The target is a transcriptional regulator of the BlaI/MecI/CopY family from Actinomycetes.

Target sequence: MRRRSGELESEVLAALWAADGAMTPAQVQTELGGSLAYTTVVTILSRLHDKGVAARERQGRAYAYSPVQDEPGRAAGRMRKLLDAEPDRRLVLTRFVTDLSEEDEVLLRQLLADSDG

Starting minibinder: MSEASRRRLLRALEEGLDEIAYVQILALKEARRRGEISAEEFRRAIRQVMRESHRLKEEAKEWVESLP

Here is the predicted structure of the unmutated complex.
Amino acid sequence: MRRRSGELESEVLAALWAADGAMTPAQVQTELGGSLAYTTVVTILSRLHDKGVAARERQGRAYAYSPVQDEPGRAAGRMRKLLDAEPDRRLVLTRFVTDLSEEDEVLLRQLLADSDG
Amino acid sequence: MSEASRRRLLRALEEGLDEIAYVQILALKEARRRGEISAEEFRRAIRQVMRESHRLKEEAKEWVESLP
């Protein structure tokens, strides 16, 4: 049976956890033995970022990736996974926003205005 | 069991396995910080934690799919 991309994602995430700092896709490629195409490594890193398990920051022409390991980042990642699991994302967001405290509503409005959305 | 129930169960199992792996990683980072393991031992242990976590997720998927 052919192995799935989940195994490669696990190997890439392990490389991020084992590293002593953020890694570019080229550094990940080298760490994994160099047999994976650069574009494959970029795709995997982007997926890890989209899932909320890897953070990234611009470093020259490429992103450098690190594992999400702070508690607010882990909480945000779990929230992202919950949204992705629901067939009706709009309804989930509606319920979440409707139940916000006044203080959190003000904060959320500020954050969205700052991020341009 | 329904497909929705299978997916929910599998997701819960995978989330539990992720939390176990994370706690193991934190323990390994502390052992490295305290000098109890070398950098190479740390890297090897991290890779093993992630491989085992993936293997257990695959087993959980097979188990969930086998339920009547």

Every structure and outcome here is predicted, and none comes from measurement.

The first variant combines Asp18Ser, Tyr22Phe and Met50Gln. In the starting binder, Asp18 forms a salt bridge with target Lys81, Tyr22 rests on target Trp17, Gln69 and Arg74 and hydrogen-bonds to the Gln69 backbone, and Met50 meets target Ser10, Leu13 and Ala14. The model says these edits greatly weaken the interface, so the start remains the current lead. No reliable bound arrangement emerges. Losing a charge, losing a hydroxyl and making a nonpolar contact polar could each contribute.

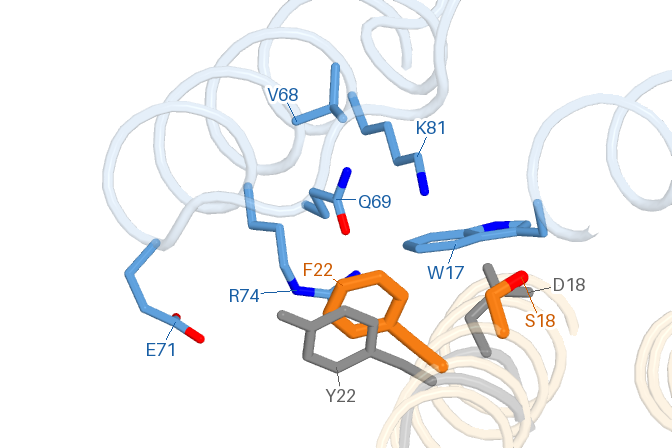
Tyr22Phe and Asp18Ser are laid onto the earlier pose, old side chains gray and new ones orange, with target Trp17, Gln69, Arg74 and Lys81 in blue. Here and below, any dashes link polar atoms that lie close in one sampled model; some don't hold up in repeat predictions, and the text doesn't count them.

Tyr22Trp, Ile25Ala and His54Phe come next. Binder Tyr22 and Ile25 both touch target Trp17 from the first helix, while His54, on the second, lies against target Gly6, Glu7 and Ser10. The set likely favors complex formation, and it becomes the current lead. Trp22 spans target Trp17, Gln69, Asp70, Glu71 and Arg74 and hydrogen-bonds to the Val68 backbone. Ala25 keeps target Trp17, and Phe54 keeps target Gly6 and Glu7. Binder Leu26 and Lys29 also gain contacts around target Trp17. A smaller residue at 25 may make room for the broad indole, though no edit can be credited alone.

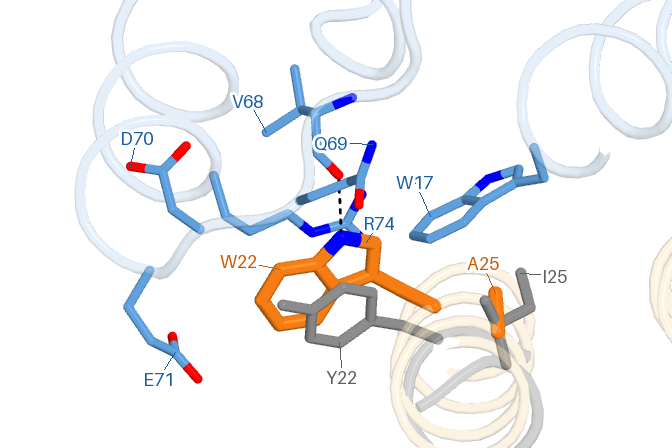
Tyr22Trp and Ile25Ala are shown with target Trp17, Val68, Gln69, Asp70, Glu71 and Arg74.

Phe54Tyr adds a hydroxyl to the ring lying on target Gly6 and Glu7. Relative to the current lead, it seems to leave complex formation unaffected and is not kept. Tyrosine touches the same residues, suggesting that the ring does the work.

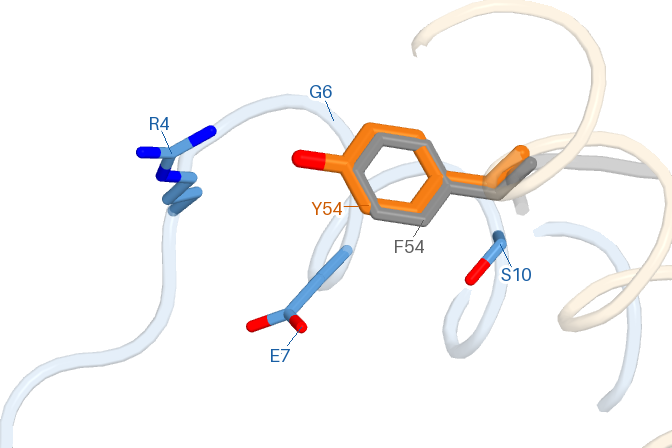
Phe54Tyr is shown with target Arg4, Gly6, Glu7 and Ser10.

Glu19Trp replaces a first-helix acid that pairs with target Arg74 and Arg78. With it in place, the binder is predicted to bind much worse, and the edit is dropped. The binder shifts, Trp19 lands on target Ala75 and Ala76, and binder Trp22 loses target Asp70 and Arg74. New contacts, including a salt bridge from binder Glu15 to target Arg78, do not compensate. Glu19 probably helps position the helix against these arginines.

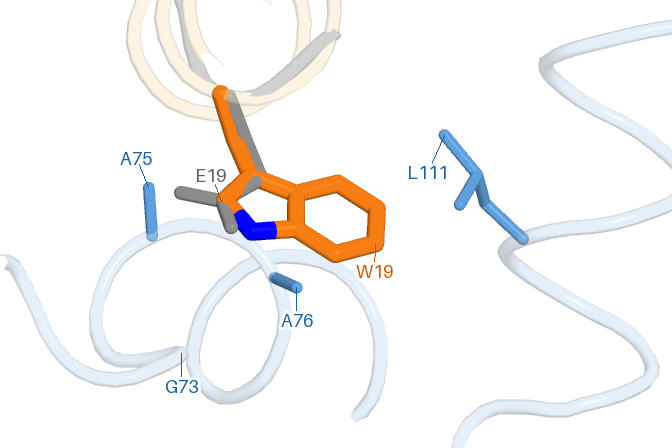
Glu19Trp is shown near target Gly73, Ala75, Ala76 and Leu111, with the old binder laid onto the new pose.

Phe42Tyr alters a second-helix ring that touches target Trp17 and Ala18. This variant roughly matches the current lead in predicted binding and is set aside. Tyr42 stays against target Trp17 and hydrogen-bonds to its backbone, while binder Lys29 loses its bonds to the backbone of target Trp17 and Ala19. One polar interaction may simply be replacing another.

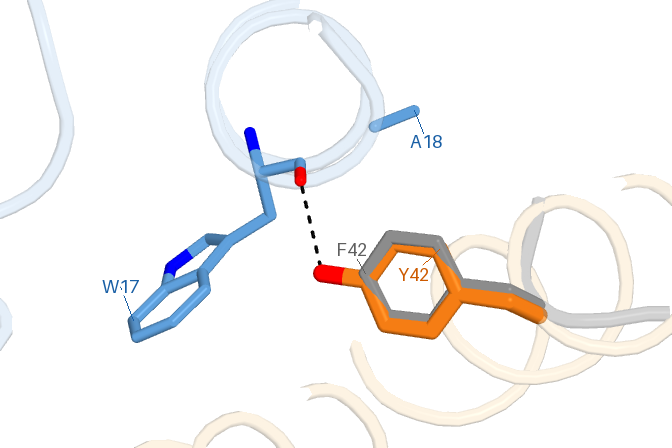
Phe42Tyr is shown with target Trp17 and Ala18.

Glu58Thr removes a second-helix salt bridge to target Arg4. With it in place, the modelled binder appears to match the current lead, which stays. Thr58 makes no lasting target contact, so the bridge seems dispensable, as ion pairs at an interface edge often are.

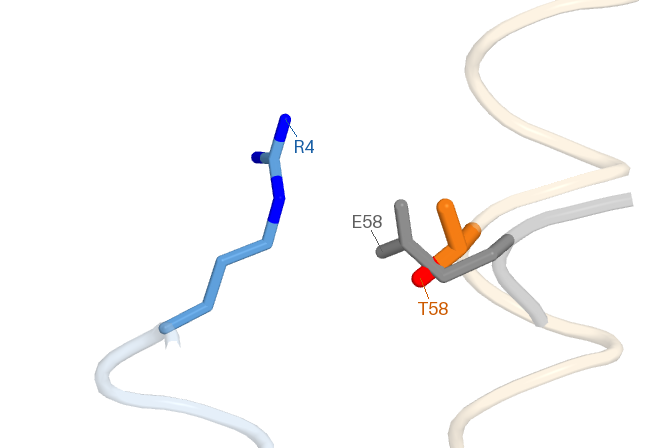
Glu58Thr is shown with target Arg4.

Phe42Ile, Arg43Tyr and Glu58Trp change the second helix together. Phe42 touches target Trp17 and Ala18, Arg43 touches that same alanine, and Glu58 pairs with target Arg4. The model says the interface is about as strong as before, and the edits are not carried forward. Ile42 only grazes target Ala18, Tyr43 rests on it, and Trp58 lies against target Arg4. Binder Trp22 loses target Asp70. These positions look tolerant, although gains and losses could be cancelling.

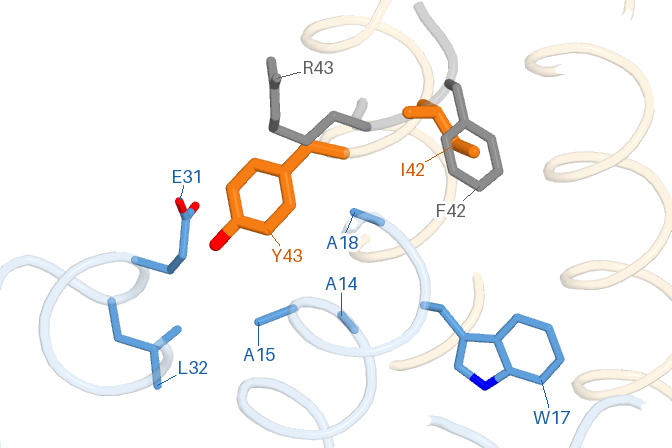
Arg43Tyr and Phe42Ile are shown with target Ala14, Ala15, Trp17, Ala18, Glu31 and Leu32.

Another variant joins Arg32Lys, Arg43Phe and Met50Tyr. Arg32 pairs with target Asp20, Arg43 touches target Ala18, and Met50 sits among target Ser10, Leu13, Ala14 and Trp17. The combination is expected to strongly disfavor complex formation and is dropped. Lys32 and Phe43 keep the old partners, as does Tyr50, which also hydrogen-bonds to target Trp17 and makes a backbone hydrogen bond with target Ser10. Elsewhere, binder Trp22 loses target Gln69, and binder Lys29 loses its bond to target Ala19. Burying a hydroxyl in a mostly nonpolar patch may cost more than its bond returns, but the edits are not separated.

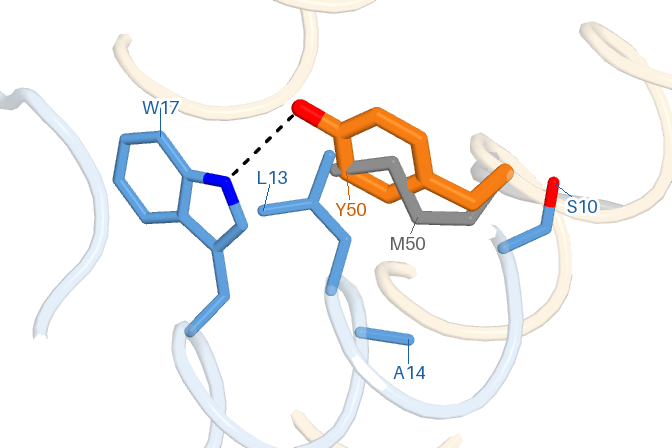
Met50Tyr is shown with target Ser10, Leu13, Ala14 and Trp17.

Leu26Glu puts an acid where a first-helix leucine touches target Trp17 and Gln69. Relative to the current lead, it seems to strongly disfavor the modelled complex, so leucine stays. Glu26 keeps only target Trp17, binder Trp22 loses target Asp70 and Glu71, and binder Lys29 loses its bond to target Trp17. Extra contacts at binder Phe54 do not offset this. A carboxylate is probably costly to strip of water beside the target's indole.

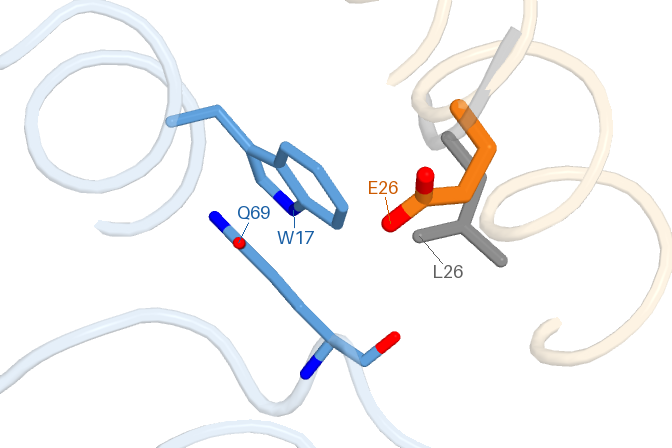
Leu26Glu is shown with target Trp17 and Gln69.

Ile46Tyr enlarges a second-helix residue that sits against target Ala14 and Trp17. With this edit, the binder is predicted to bind far worse, and isoleucine is retained. The variant cannot be placed on the target with confidence, so there are no new contacts to read. A long, polar-tipped ring plausibly does not fit the space isoleucine fills.

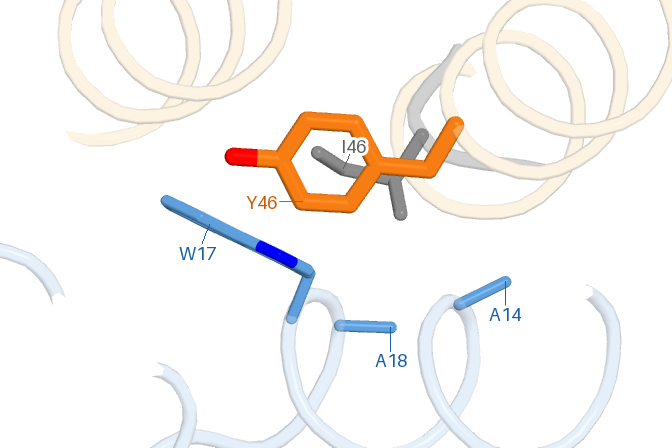
Ile46Tyr is shown with target Ala14, Trp17 and Ala18.

Phe54Arg swaps the ring on target Gly6 and Glu7 for a flexible, positive side chain. This variant underperforms the current lead in predicted binding and is not kept. Arg54 touches both residues but forms no salt bridge with the glutamate. The contacts alone do not explain the loss, though a flat ring may cover the helix at glycine better.

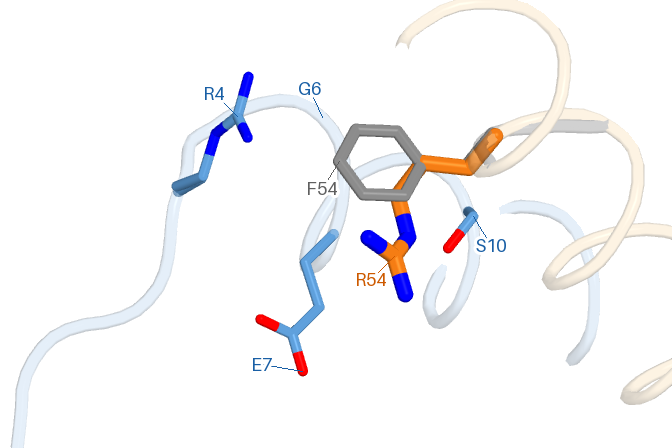
Phe54Arg is shown with target Arg4, Gly6, Glu7 and Ser10.

Trp22Tyr, Lys29Arg and Phe54Tyr are tried together. Trp22 reaches from target Trp17 to the stretch between Val68 and Arg74, Lys29 bonds to the backbone of target Trp17 and Ala19, and Phe54 covers target Gly6 and Glu7. With these edits, the modelled binder appears to underperform the current lead, which stands. Tyr22 keeps target Trp17 and Arg74 and bonds to the Asp70 backbone, Arg29 turns to target Gln69 while touching Trp17, and Tyr54 adds target Arg4. Since Phe54Tyr alone is neutral, the smaller ring at 22 or the change at 29 is the likelier cause.

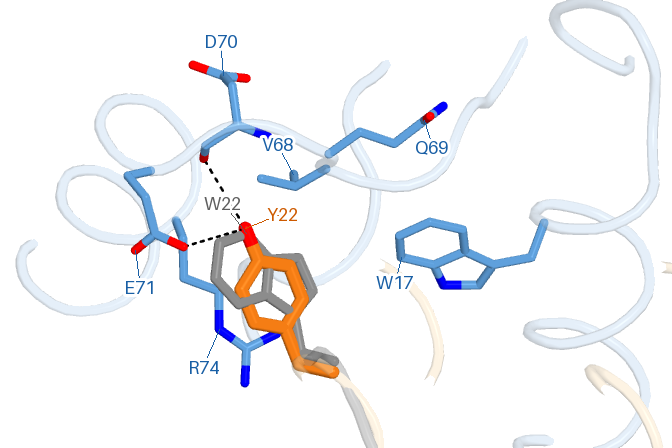
Trp22Tyr is shown with target Trp17, Val68, Gln69, Asp70, Glu71 and Arg74.

Lys29Met removes the first-helix amine that bonds to the backbone of target Trp17 and Ala19. The model says this weakens the interface, so lysine stays. Met29 lies against target Trp17 and Gln69 without hydrogen bonds. A polar partner for this backbone may matter: Phe42Tyr loses the same bonds at no evident cost, but it supplies a replacement.

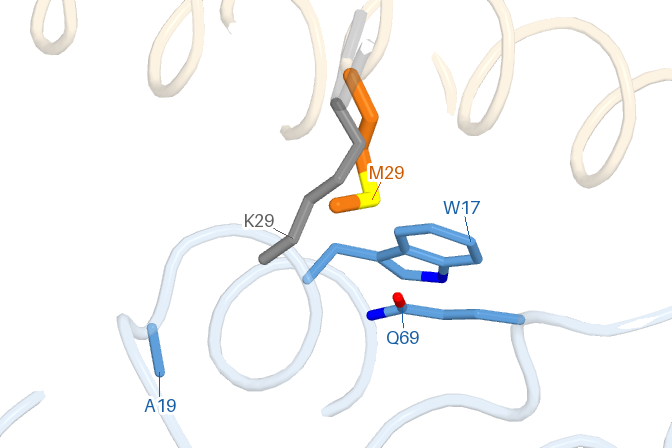
Lys29Met is shown with target Trp17, Ala19 and Gln69.

Phe54Thr places a short, branched residue where the ring covers target Gly6 and Glu7. It likely disfavors complex formation and is dropped. Thr54 reaches only the glycine. Together with the tyrosine and arginine variants, this suggests that the site prefers a broad aromatic face.

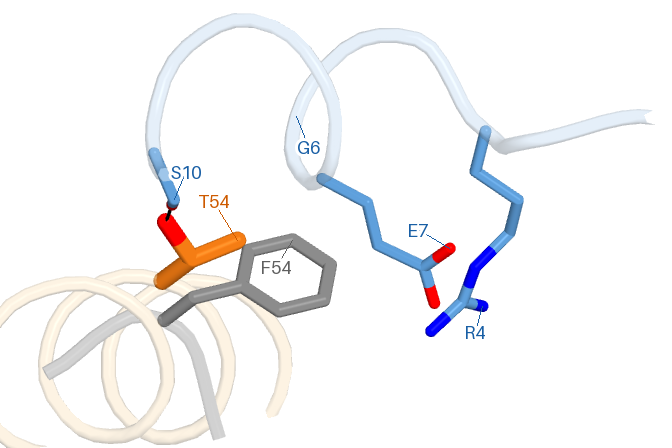
Phe54Thr is shown with target Arg4, Gly6, Glu7 and Ser10.

Glu19Trp, Trp22His and Arg43Leu respectively change the acid paired with target Arg74 and Arg78, the indole between target Trp17 and the Gln69 loop, and a contact with target Ala18. Relative to the current lead, they seem to strongly disfavor complex formation, and none is kept. The prediction yields no dependable binding geometry. Glu19Trp is already very damaging alone and could account for this, leaving the other effects unknown.

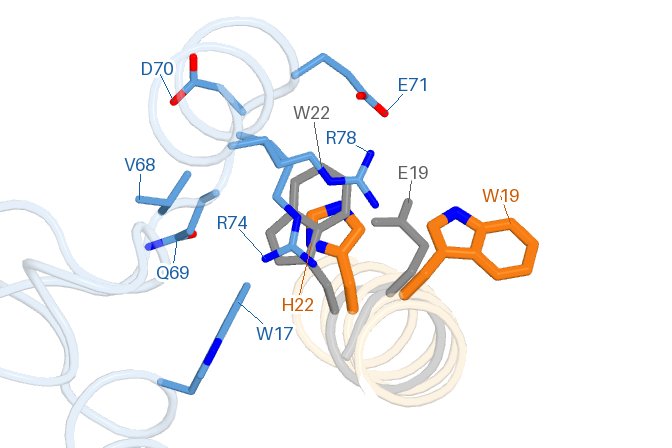
Trp22His and Glu19Trp are laid onto the earlier pose, with target Trp17, Gln69, Arg74 and Arg78.

Arg11Phe changes a first-helix residue that has no steady target contact in the current lead. With it in place, the binder is predicted to bind better, and this variant becomes the current lead. Phe11 settles against target Lys81, Leu82 and Ala85, while binder Glu15 gains salt bridges to target Arg78 and Lys81. The ring probably covers unused nonpolar surface, and removing a positive charge near this basic helix may also help.

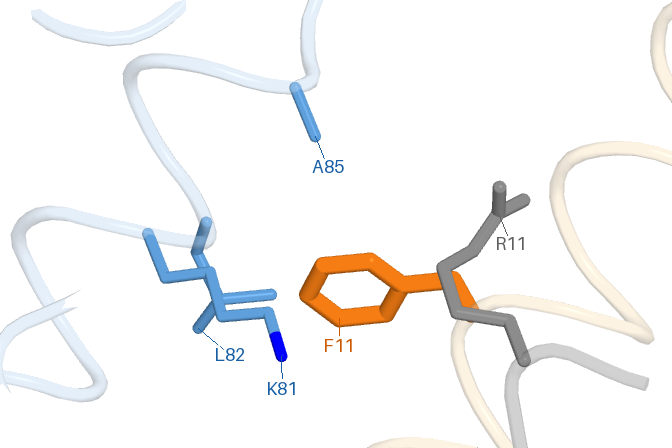
Arg11Phe is shown with target Lys81, Leu82 and Ala85.

Met50Phe replaces the flexible side chain among target Ser10, Leu13, Ala14 and Trp17. This variant outperforms the current lead in predicted binding and takes its place. Phe50 touches target Leu13, Ala14 and Trp17, and binder Ile46 gains target Ala18. A rigid, nonpolar ring likely fills this patch better. The earlier variant containing Met50Tyr may therefore suffer from the hydroxyl or its companion edits more than from the ring.

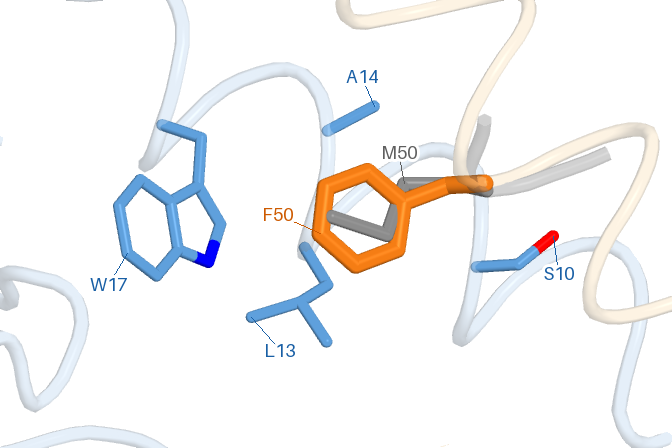
Met50Phe is shown with target Ser10, Leu13, Ala14 and Trp17.

The best design overall carries Arg11Phe, Tyr22Trp, Ile25Ala, Met50Phe and His54Phe. It is predicted to bind far better than the start, with a confidently modelled interface.

Final minibinder: MSEASRRRLLFALEEGLDEIAWVQALALKEARRRGEISAEEFRRAIRQVFRESFRLKEEAKEWVESLP

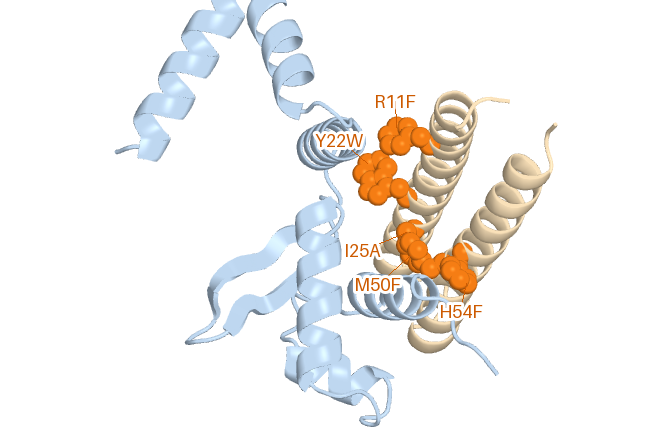
The whole final complex is shown with the target pale blue, the binder pale orange and side chains that differ from the start as orange spheres.

The predictions favor a binder that surrounds target Trp17 and its neighbors with nonpolar side chains: Trp22, Ala25 and Leu26 on the first helix, and Ile46 and Phe50 on the second. Binder Trp22 also reaches the target's Val68 to Asp70 loop, and binder Lys29 offers a hydrogen-bond donor to the target backbone. Facing target Arg74, Arg78 and Lys81, they favor acids at binder positions 15, 18 and 19, with the clearest evidence for Glu19. Aromatic rings suit both flanks: phenylalanine at 11 against target Leu82 and Ala85, and phenylalanine or tyrosine at 54 over target Gly6 and Glu7.

Binder positions 42, 43 and 58 appear to allow more freedom. The predictions argue against trading Glu19 for a bulky ring, putting an acid at 26, enlarging 46 to tyrosine, replacing Lys29 with a nonpolar residue, or giving up the ring at 54. They also suggest caution with polar side chains at 50, although these appear only alongside other edits.